# A helical minibinder against a DUF3291 protein, change by change

Let's begin with the starting design, a 72-residue minibinder that laid its first and third helices against a bacterial DUF3291 domain-containing protein. Every structure and outcome here was predicted, and none was measured.

The target: MPLAQLNISRMLAPDINHPIMADFVAQLDTINQLAEQSDGFIWRLTGDGNDATSLRPFDDERIIVNMSVWASVEQLQAFVFKSNHTAVMKDRRKWFEKPEQIMTVLWWIPTGHVPTVDEAKERLNQLNTNGPGPFAFTFRDVWPEPVETNFM

The starting binder: QLFQEIFDKIYPVLQKLQKEHNGKFTFKQVRKAARRLAKKLGFKGDAMKTFKEALELFRDLLVQNFGFEADQ

Structure prediction before any mutation:
Amino acid sequence: MPLAQLNISRMLAPDINHPIMADFVAQLDTINQLAEQSDGFIWRLTGDGNDATSLRPFDDERIIVNMSVWASVEQLQAFVFKSNHTAVMKDRRKWFEKPEQIMTVLWWIPTGHVPTVDEAKERLNQLNTNGPGPFAFTFRDVWPEPVETNFM
Amino acid sequence: QLFQEIFDKIYPVLQKLQKEHNGKFTFKQVRKAARRLAKKLGFKGDAMKTFKEALELFRDLLVQNFGFEADQ
Repeated sequence: MPLAQLNISRMLAPDINHPIMADFVAQLDTINQLAEQSDGFIWRLTGDGNDATSLRPFDDERIIVNMSVWASVEQLQAFVFKSNHTAVMKDRRKWFEKPEQIMTVLWWIPTGHVPTVDEAKERLNQLNTNGPGPFAFTFRDVWPEPVETNFM
Repeated sequence: QLFQEIFDKIYPVLQKLQKEHNGKFTFKQVRKAARRLAKKLGFKGDAMKTFKEALELFRDLLVQNFGFEADQ
């Protein structure tokens, strides 16, 4: 089964068009191309452009989202840690608050399913409320693929 | 460039701990193993400063992606 990932971040600026966000925005096409060229990449969420920064799925307008689908947990982890955006991650405190809770969630999806933002928000809420489990987990506590589909 | 090289040397430390502990490791264990690596590689001065910066990024990725608490 494919693996879905949602990551969220809360901007220090009131919106993505604020001048302090410009260096972050300038790097998105490169980072997204690296993801698309990575082994196991399947799909990523986009909004008005080639990224998801125009989407406002939370009441807090300072939250931006990144969501993608991968063939395996190992391939996604390799992308996250080895190849793709150390410059952006090194400078992230210029643009984003330090997280106060878990901001990344993983979950299994049926082959060919395209995850929705509402689905992803529920998975993140389950992770932060109940901890890792069969329906929402992290790289630290990877749960096995379900034998039958149970997304409740 | 040195930052990226150091970061890439720390990643195998994560993979080893992840495998050895079935995902039940702490950043304290990563830090300890990474500092041993820095000593083995002879990091001093500015290179050690860069190593510490790379290690702090690694911690933040674990907090963001593994659900670690910031000071574990």

The binder's F7, Y11, L14, F58, L61, L62 and F66 gathered around the target's F81. Helix 1 hydrogen-bonded to target Q77 and T86, while helix 3 ran past target M89 and R92 toward T104, F139 and R140. I'll compare each step with the best design up to that point, which I'll call the reference.

## Q1->S/F68->P

With Q1->S/F68->P applied to the binder, predicted binding went up sharply, and this became the reference. Position 1 had no lasting contact either way. In the loop after helix 3, F68 had rested on target R140, whereas proline lay against target Q101 and I102. Binder D8 also gained hydrogen bonds to target S83. Proline restricts the backbone and may have settled the loop, though this step alone could not separate the two changes.

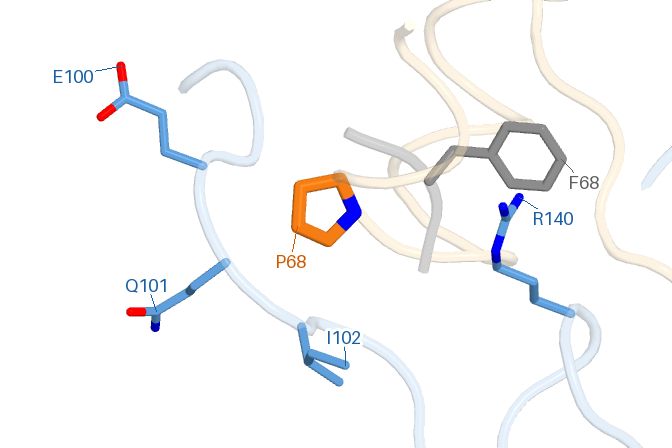
F68->P near target E100, Q101, I102 and R140, with the old side chain gray, the new one orange and target residues blue. Throughout, dashed lines are the polar contacts of just the one model drawn; a bond that most other predictions lack is treated as absent in the text.

## L62->R

Note that L62->R greatly weakened predicted affinity. The leucine, on helix 3, had only grazed target F81. Arginine found no stable partner, and binder F7 lost F81 too. I suspect that a charge beside this hydrophobic cluster disturbed its packing.

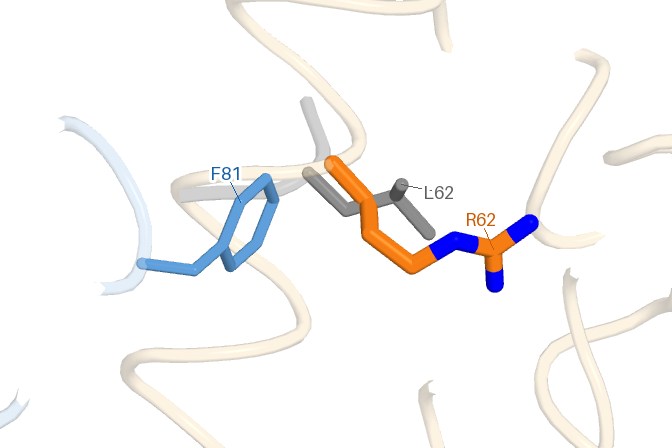
L62->R beside target F81.

## D60->Y

In summary, D60->Y was predicted to be neutral, and it was not kept. This helix 3 position traded a salt bridge with target R93 for packing against M89, R92 and P99. The new surface contact may have roughly paid for the lost charge pair.

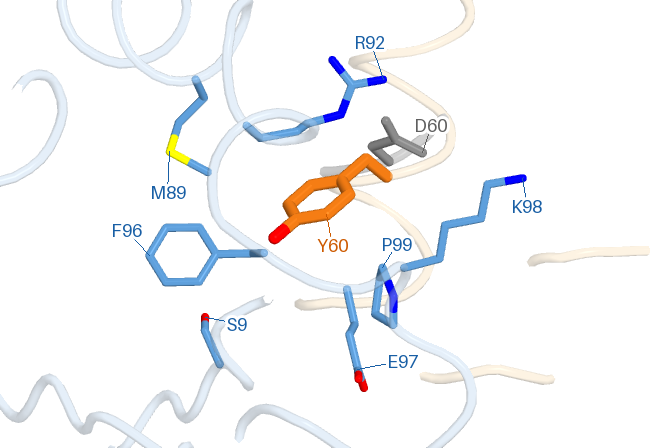
D60->Y among target residues including M89, R92, F96 and P99.

## L57->R/F58->V

As I read the prediction, L57->R/F58->V was a heavy loss for binding. On helix 3, L57 had lain across target T86, M89 and K90. Arginine kept M89 and K90 but brought its positive charge close to target R93, while valine lost the contact F58 had made with target F81. Repulsion, lost packing or both could have been responsible.

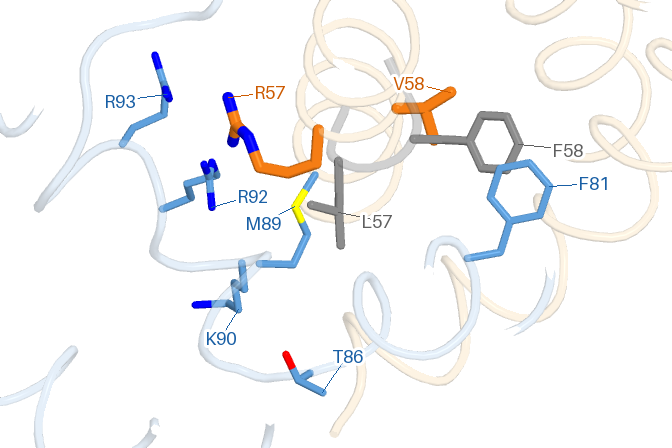
L57->R/F58->V with target F81, T86, M89, K90, R92 and R93.

## Y11->S/L61->H

Under Y11->S/L61->H, modelled affinity moved steeply downward. On helix 1, Y11 had hydrogen-bonded to target Q77 and covered Q77, A78 and F81; serine just bonded to the F81 backbone. On helix 3, histidine retained leucine's contacts with target F81 and M89, adding hydrogen bonds to R92 and the V80 backbone. Apparently, new polar bonds were poor compensation for a smaller, less hydrophobic surface.

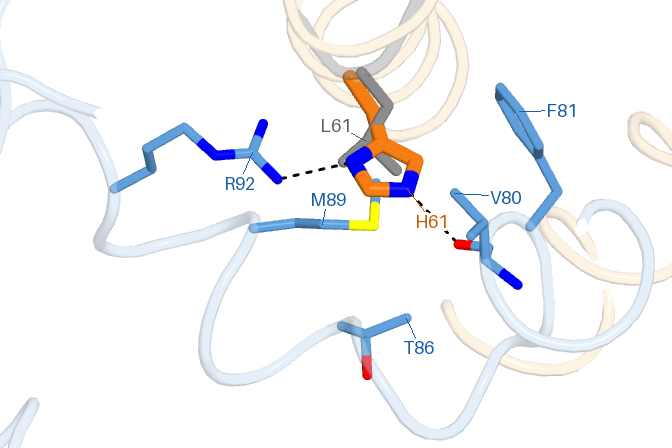
L61->H with target V80, F81, T86, M89 and R92.

## L57->W/F66->T

When L57->W/F66->T was applied, predicted binding fell a long way. Both positions lay on helix 3, where L57 had met target T86, M89 and K90, and F66 had spanned target F81, F139 and R140. The variant could not be placed reliably, so crowding by tryptophan and a gap left by threonine are only guesses.

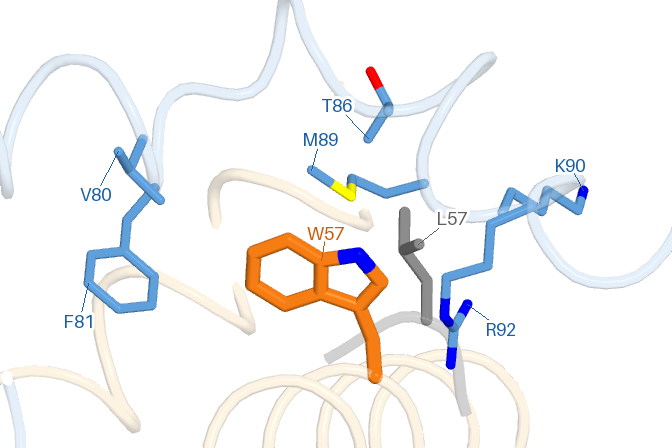
L57->W among target residues including T86, M89 and K90.

## Q18->N/F25->W

The thing to note about Q18->N/F25->W is that it weakened computed affinity. Asparagine, a carbon shorter than glutamine, lost the hydrogen bond from helix 1 to target Q77, and binder Y11 let go of Q77 as well. In the loop, tryptophan preserved the backbone hydrogen bond to target R140. That points toward the losses at Q77, without clearing the tryptophan.

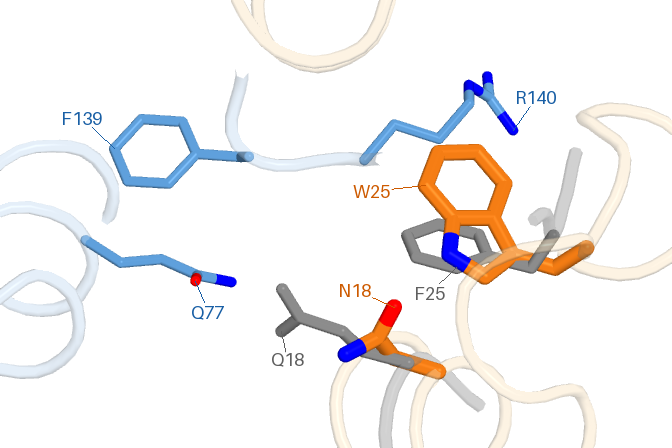
Q18->N/F25->W with target Q77, F139 and R140.

## F7->T/Y11->Q

The verdict on F7->T/Y11->Q was a predicted setback. F7 had sat against target F81 and T86, but threonine only skimmed N84 and H85. Glutamine still reached target F81, without tyrosine's hold on Q77 and A78. Removing both rings probably left helix 1 less snug.

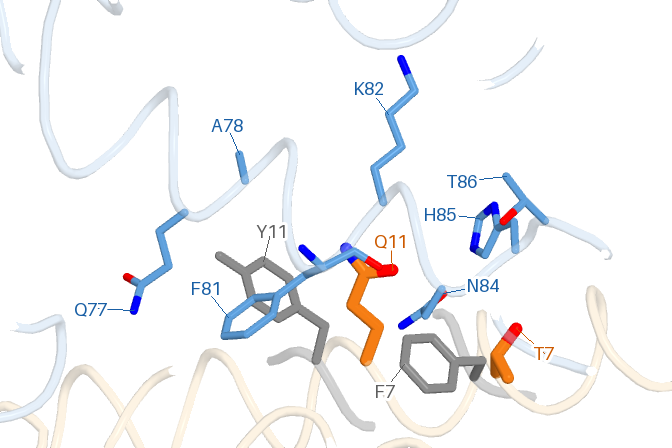
F7->T/Y11->Q facing target residues including Q77, F81, N84, H85 and T86.

## F7->L/D8->P

To my eye, F7->L/D8->P was a non-event for predicted binding, and the reference stayed. Leucine settled against target T86 and A87, while proline gave up D8's hydrogen bonds to target S83 and just brushed K82. You might have expected a penalty, especially with proline in a helix. Either those bonds mattered little or leucine offset the cost.

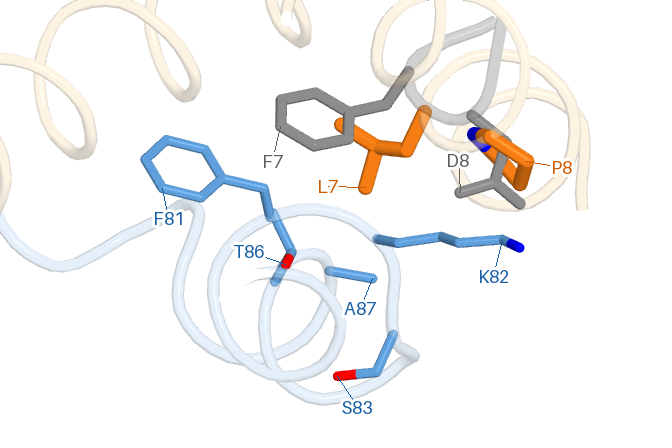
F7->L/D8->P with target F81, K82, S83, T86 and A87.

## P68->S

Under P68->S, computed affinity dropped sharply. Proline had rested against target Q101 and I102, and the serine variant gave no trustworthy arrangement to compare. This single change did isolate the value of proline over serine, plausibly a matter of loop rigidity and nonpolar contact.

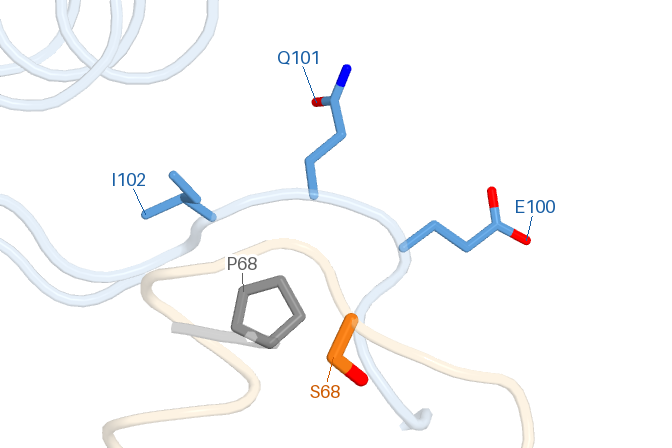
P68->S near target E100, Q101 and I102.

## Q15->L/F25->V

Once Q15->L/F25->V was applied, predicted binding went up, and both changes joined the reference. On helix 1, leucine lightly touched target Q77, where glutamine had made no lasting contact. The loop valine stayed at the edge of target R140. Elsewhere, binder Y11 gained a hydrogen bond to the target's A78 backbone, and binder N65 to target T104. Such faint direct contacts explain little, so the benefit may have been indirect.

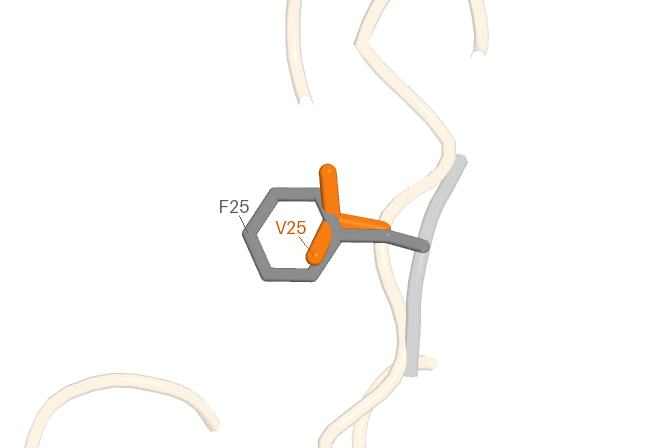
F25->V, with no target residue near enough to be drawn.

## F3->N/Y11->T

For F3->N/Y11->T, note a large weakening of predicted affinity. Near the start of helix 1, asparagine lost F3's contact with target K90. Threonine, like serine earlier, replaced Y11's broad coverage with a hydrogen bond to the target's F81 backbone. A small side chain again seemed inadequate there, although again it had company.

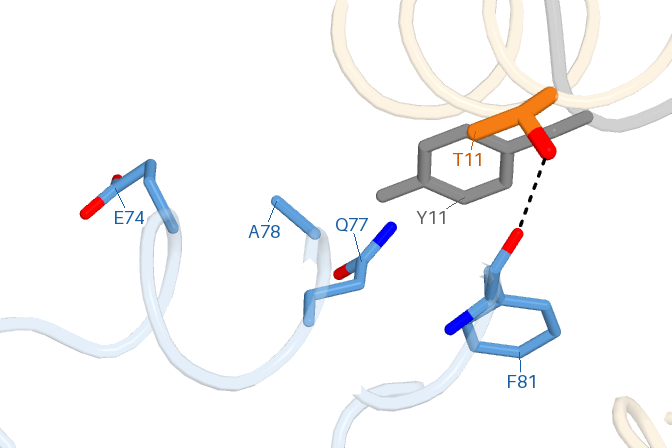
Y11->T with target E74, Q77, A78 and F81.

## P68->Y

In short, P68->Y was a major predicted setback. Proline had been in light contact with target E100, Q101 and I102. Tyrosine went to target R140 instead, as the original phenylalanine had, and binder D8 lost its bonds to target S83. With both small and aromatic residues faring badly, proline's backbone shape looked more important than size.

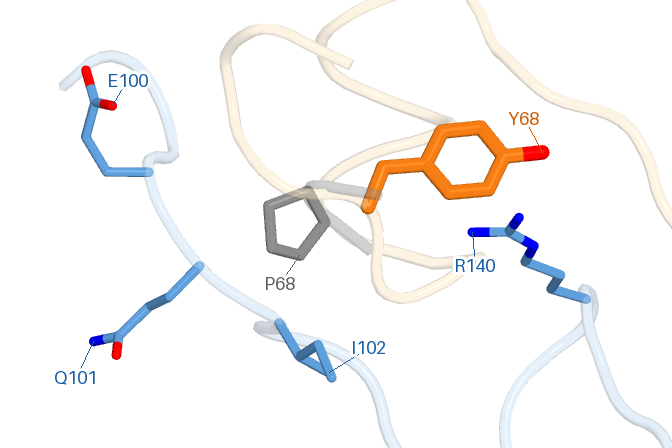
P68->Y with target E100, Q101, I102 and R140.

## Q4->H

The way I see it, Q4->H made no real difference to modelled binding, and glutamine stayed. Both side chains leaned from helix 1 onto target S83, suggesting that either polar residue could fill this role.

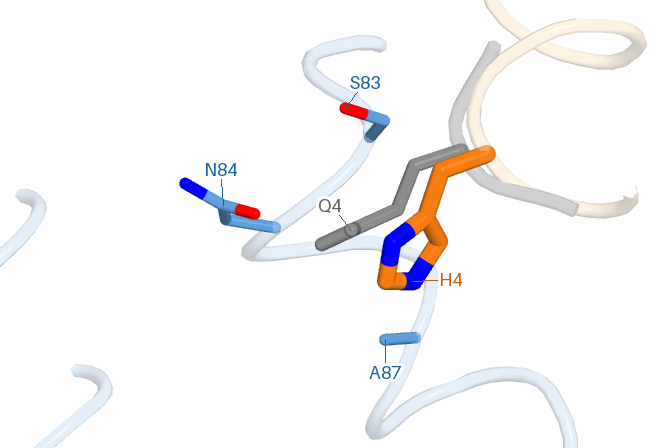
Q4->H beside target S83, N84 and A87.

## F7->M/N65->T

Under F7->M/N65->T, predicted affinity moved upward, giving a new reference. Methionine kept target T86 but not F81. On helix 3, threonine replaced asparagine's hydrogen bond to target T104 with packing, stayed against target F139 and bonded to it backbone to backbone. Its methyl group may have suited that partly nonpolar spot, but neither change was tested alone.

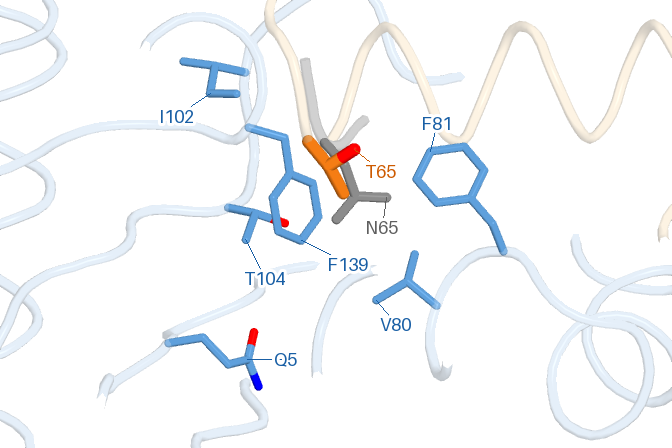
N65->T among target residues including F81, I102, T104 and F139.

## F3->L/Q64->K

F3->L/Q64->K, you'll note, left computed affinity about where it was, and was not carried forward. Leucine kept target K90 and added T86. On helix 3, lysine preserved the packing on target P99 and M103 and the backbone bonds to M103 and T104, adding hydrogen bonds to target N7 and S9. The contacts don't explain why these additions brought no gain.

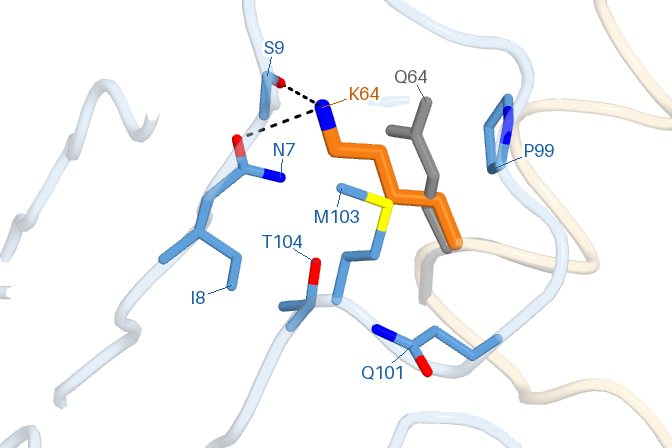
Q64->K near target residues including N7, S9, P99, M103 and T104.

## D60->W

Summed up, D60->W was a predicted improvement, and it became the reference. Aspartate had touched target R92 and P99 and formed salt bridges with R92 and R93. Tryptophan surrendered the bridges but spread over target R92, F96, E97, K98 and P99. Binder Q64 also gained hydrogen bonds to target N7 and S9, and binder E69 a salt bridge with target R140. The larger ring probably covered this target loop better than tyrosine had, though tyrosine was tried on an earlier reference.

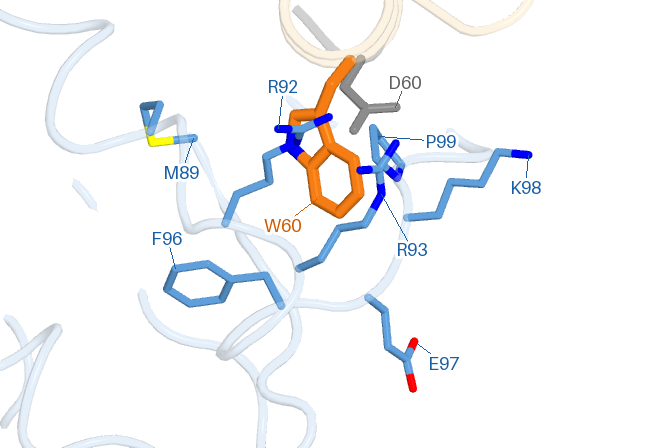
D60->W with target M89, R92, R93 and F96 through P99.

## The resulting design

That last variant was the best overall, predicted to bind far better than the start, with a confidently modelled interface. It carried Q1->S/F7->M/Q15->L/F25->V/D60->W/N65->T/F68->P.

Its sequence: SLFQEIMDKIYPVLLKLQKEHNGKVTFKQVRKAARRLAKKLGFKGDAMKTFKEALELFRWLLVQTFGPEADQ

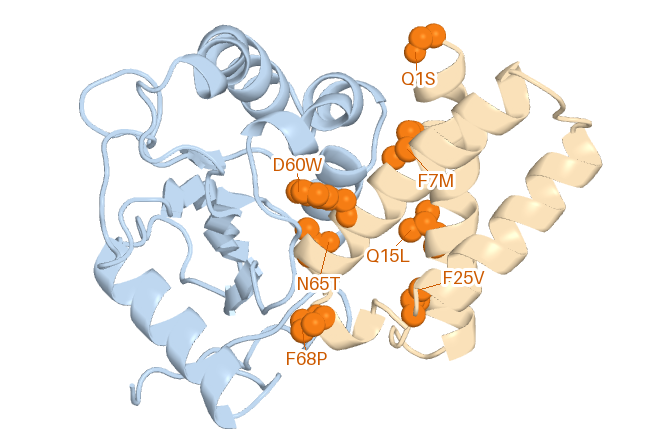
The whole final complex, with the target pale blue, the binder pale orange and side chains that differ from the start as orange spheres.

## What this target wants from a binder

The predictions favored a hydrophobic collar around target F81, built from binder Y11, L14, F58, L61 and F66, with L57 alongside on target T86 and M89. They also favored designs in which binder Y11 and Q18 reached target Q77. Much of that evidence came from paired changes, and L14 was never varied.

The clearest single-position preferences were proline at binder 68, beside target Q101 and I102, and tryptophan at binder 60, against target R92 and the F96 to P99 loop. Binder L15 with V25, and M7 with T65, were favored as pairs. Binder positions 3, 4, 8 and 64 tolerated some substitution.

The predictions argued against smaller polar residues at binder 11, arginine at 62, and serine or the tested aromatics at 68. More tentatively, they warned against shrinking binder 58 or 66, or putting a positive charge at 57 near target R93. Across these variants, preserving nonpolar coverage generally served predicted binding better than adding hydrogen bonds.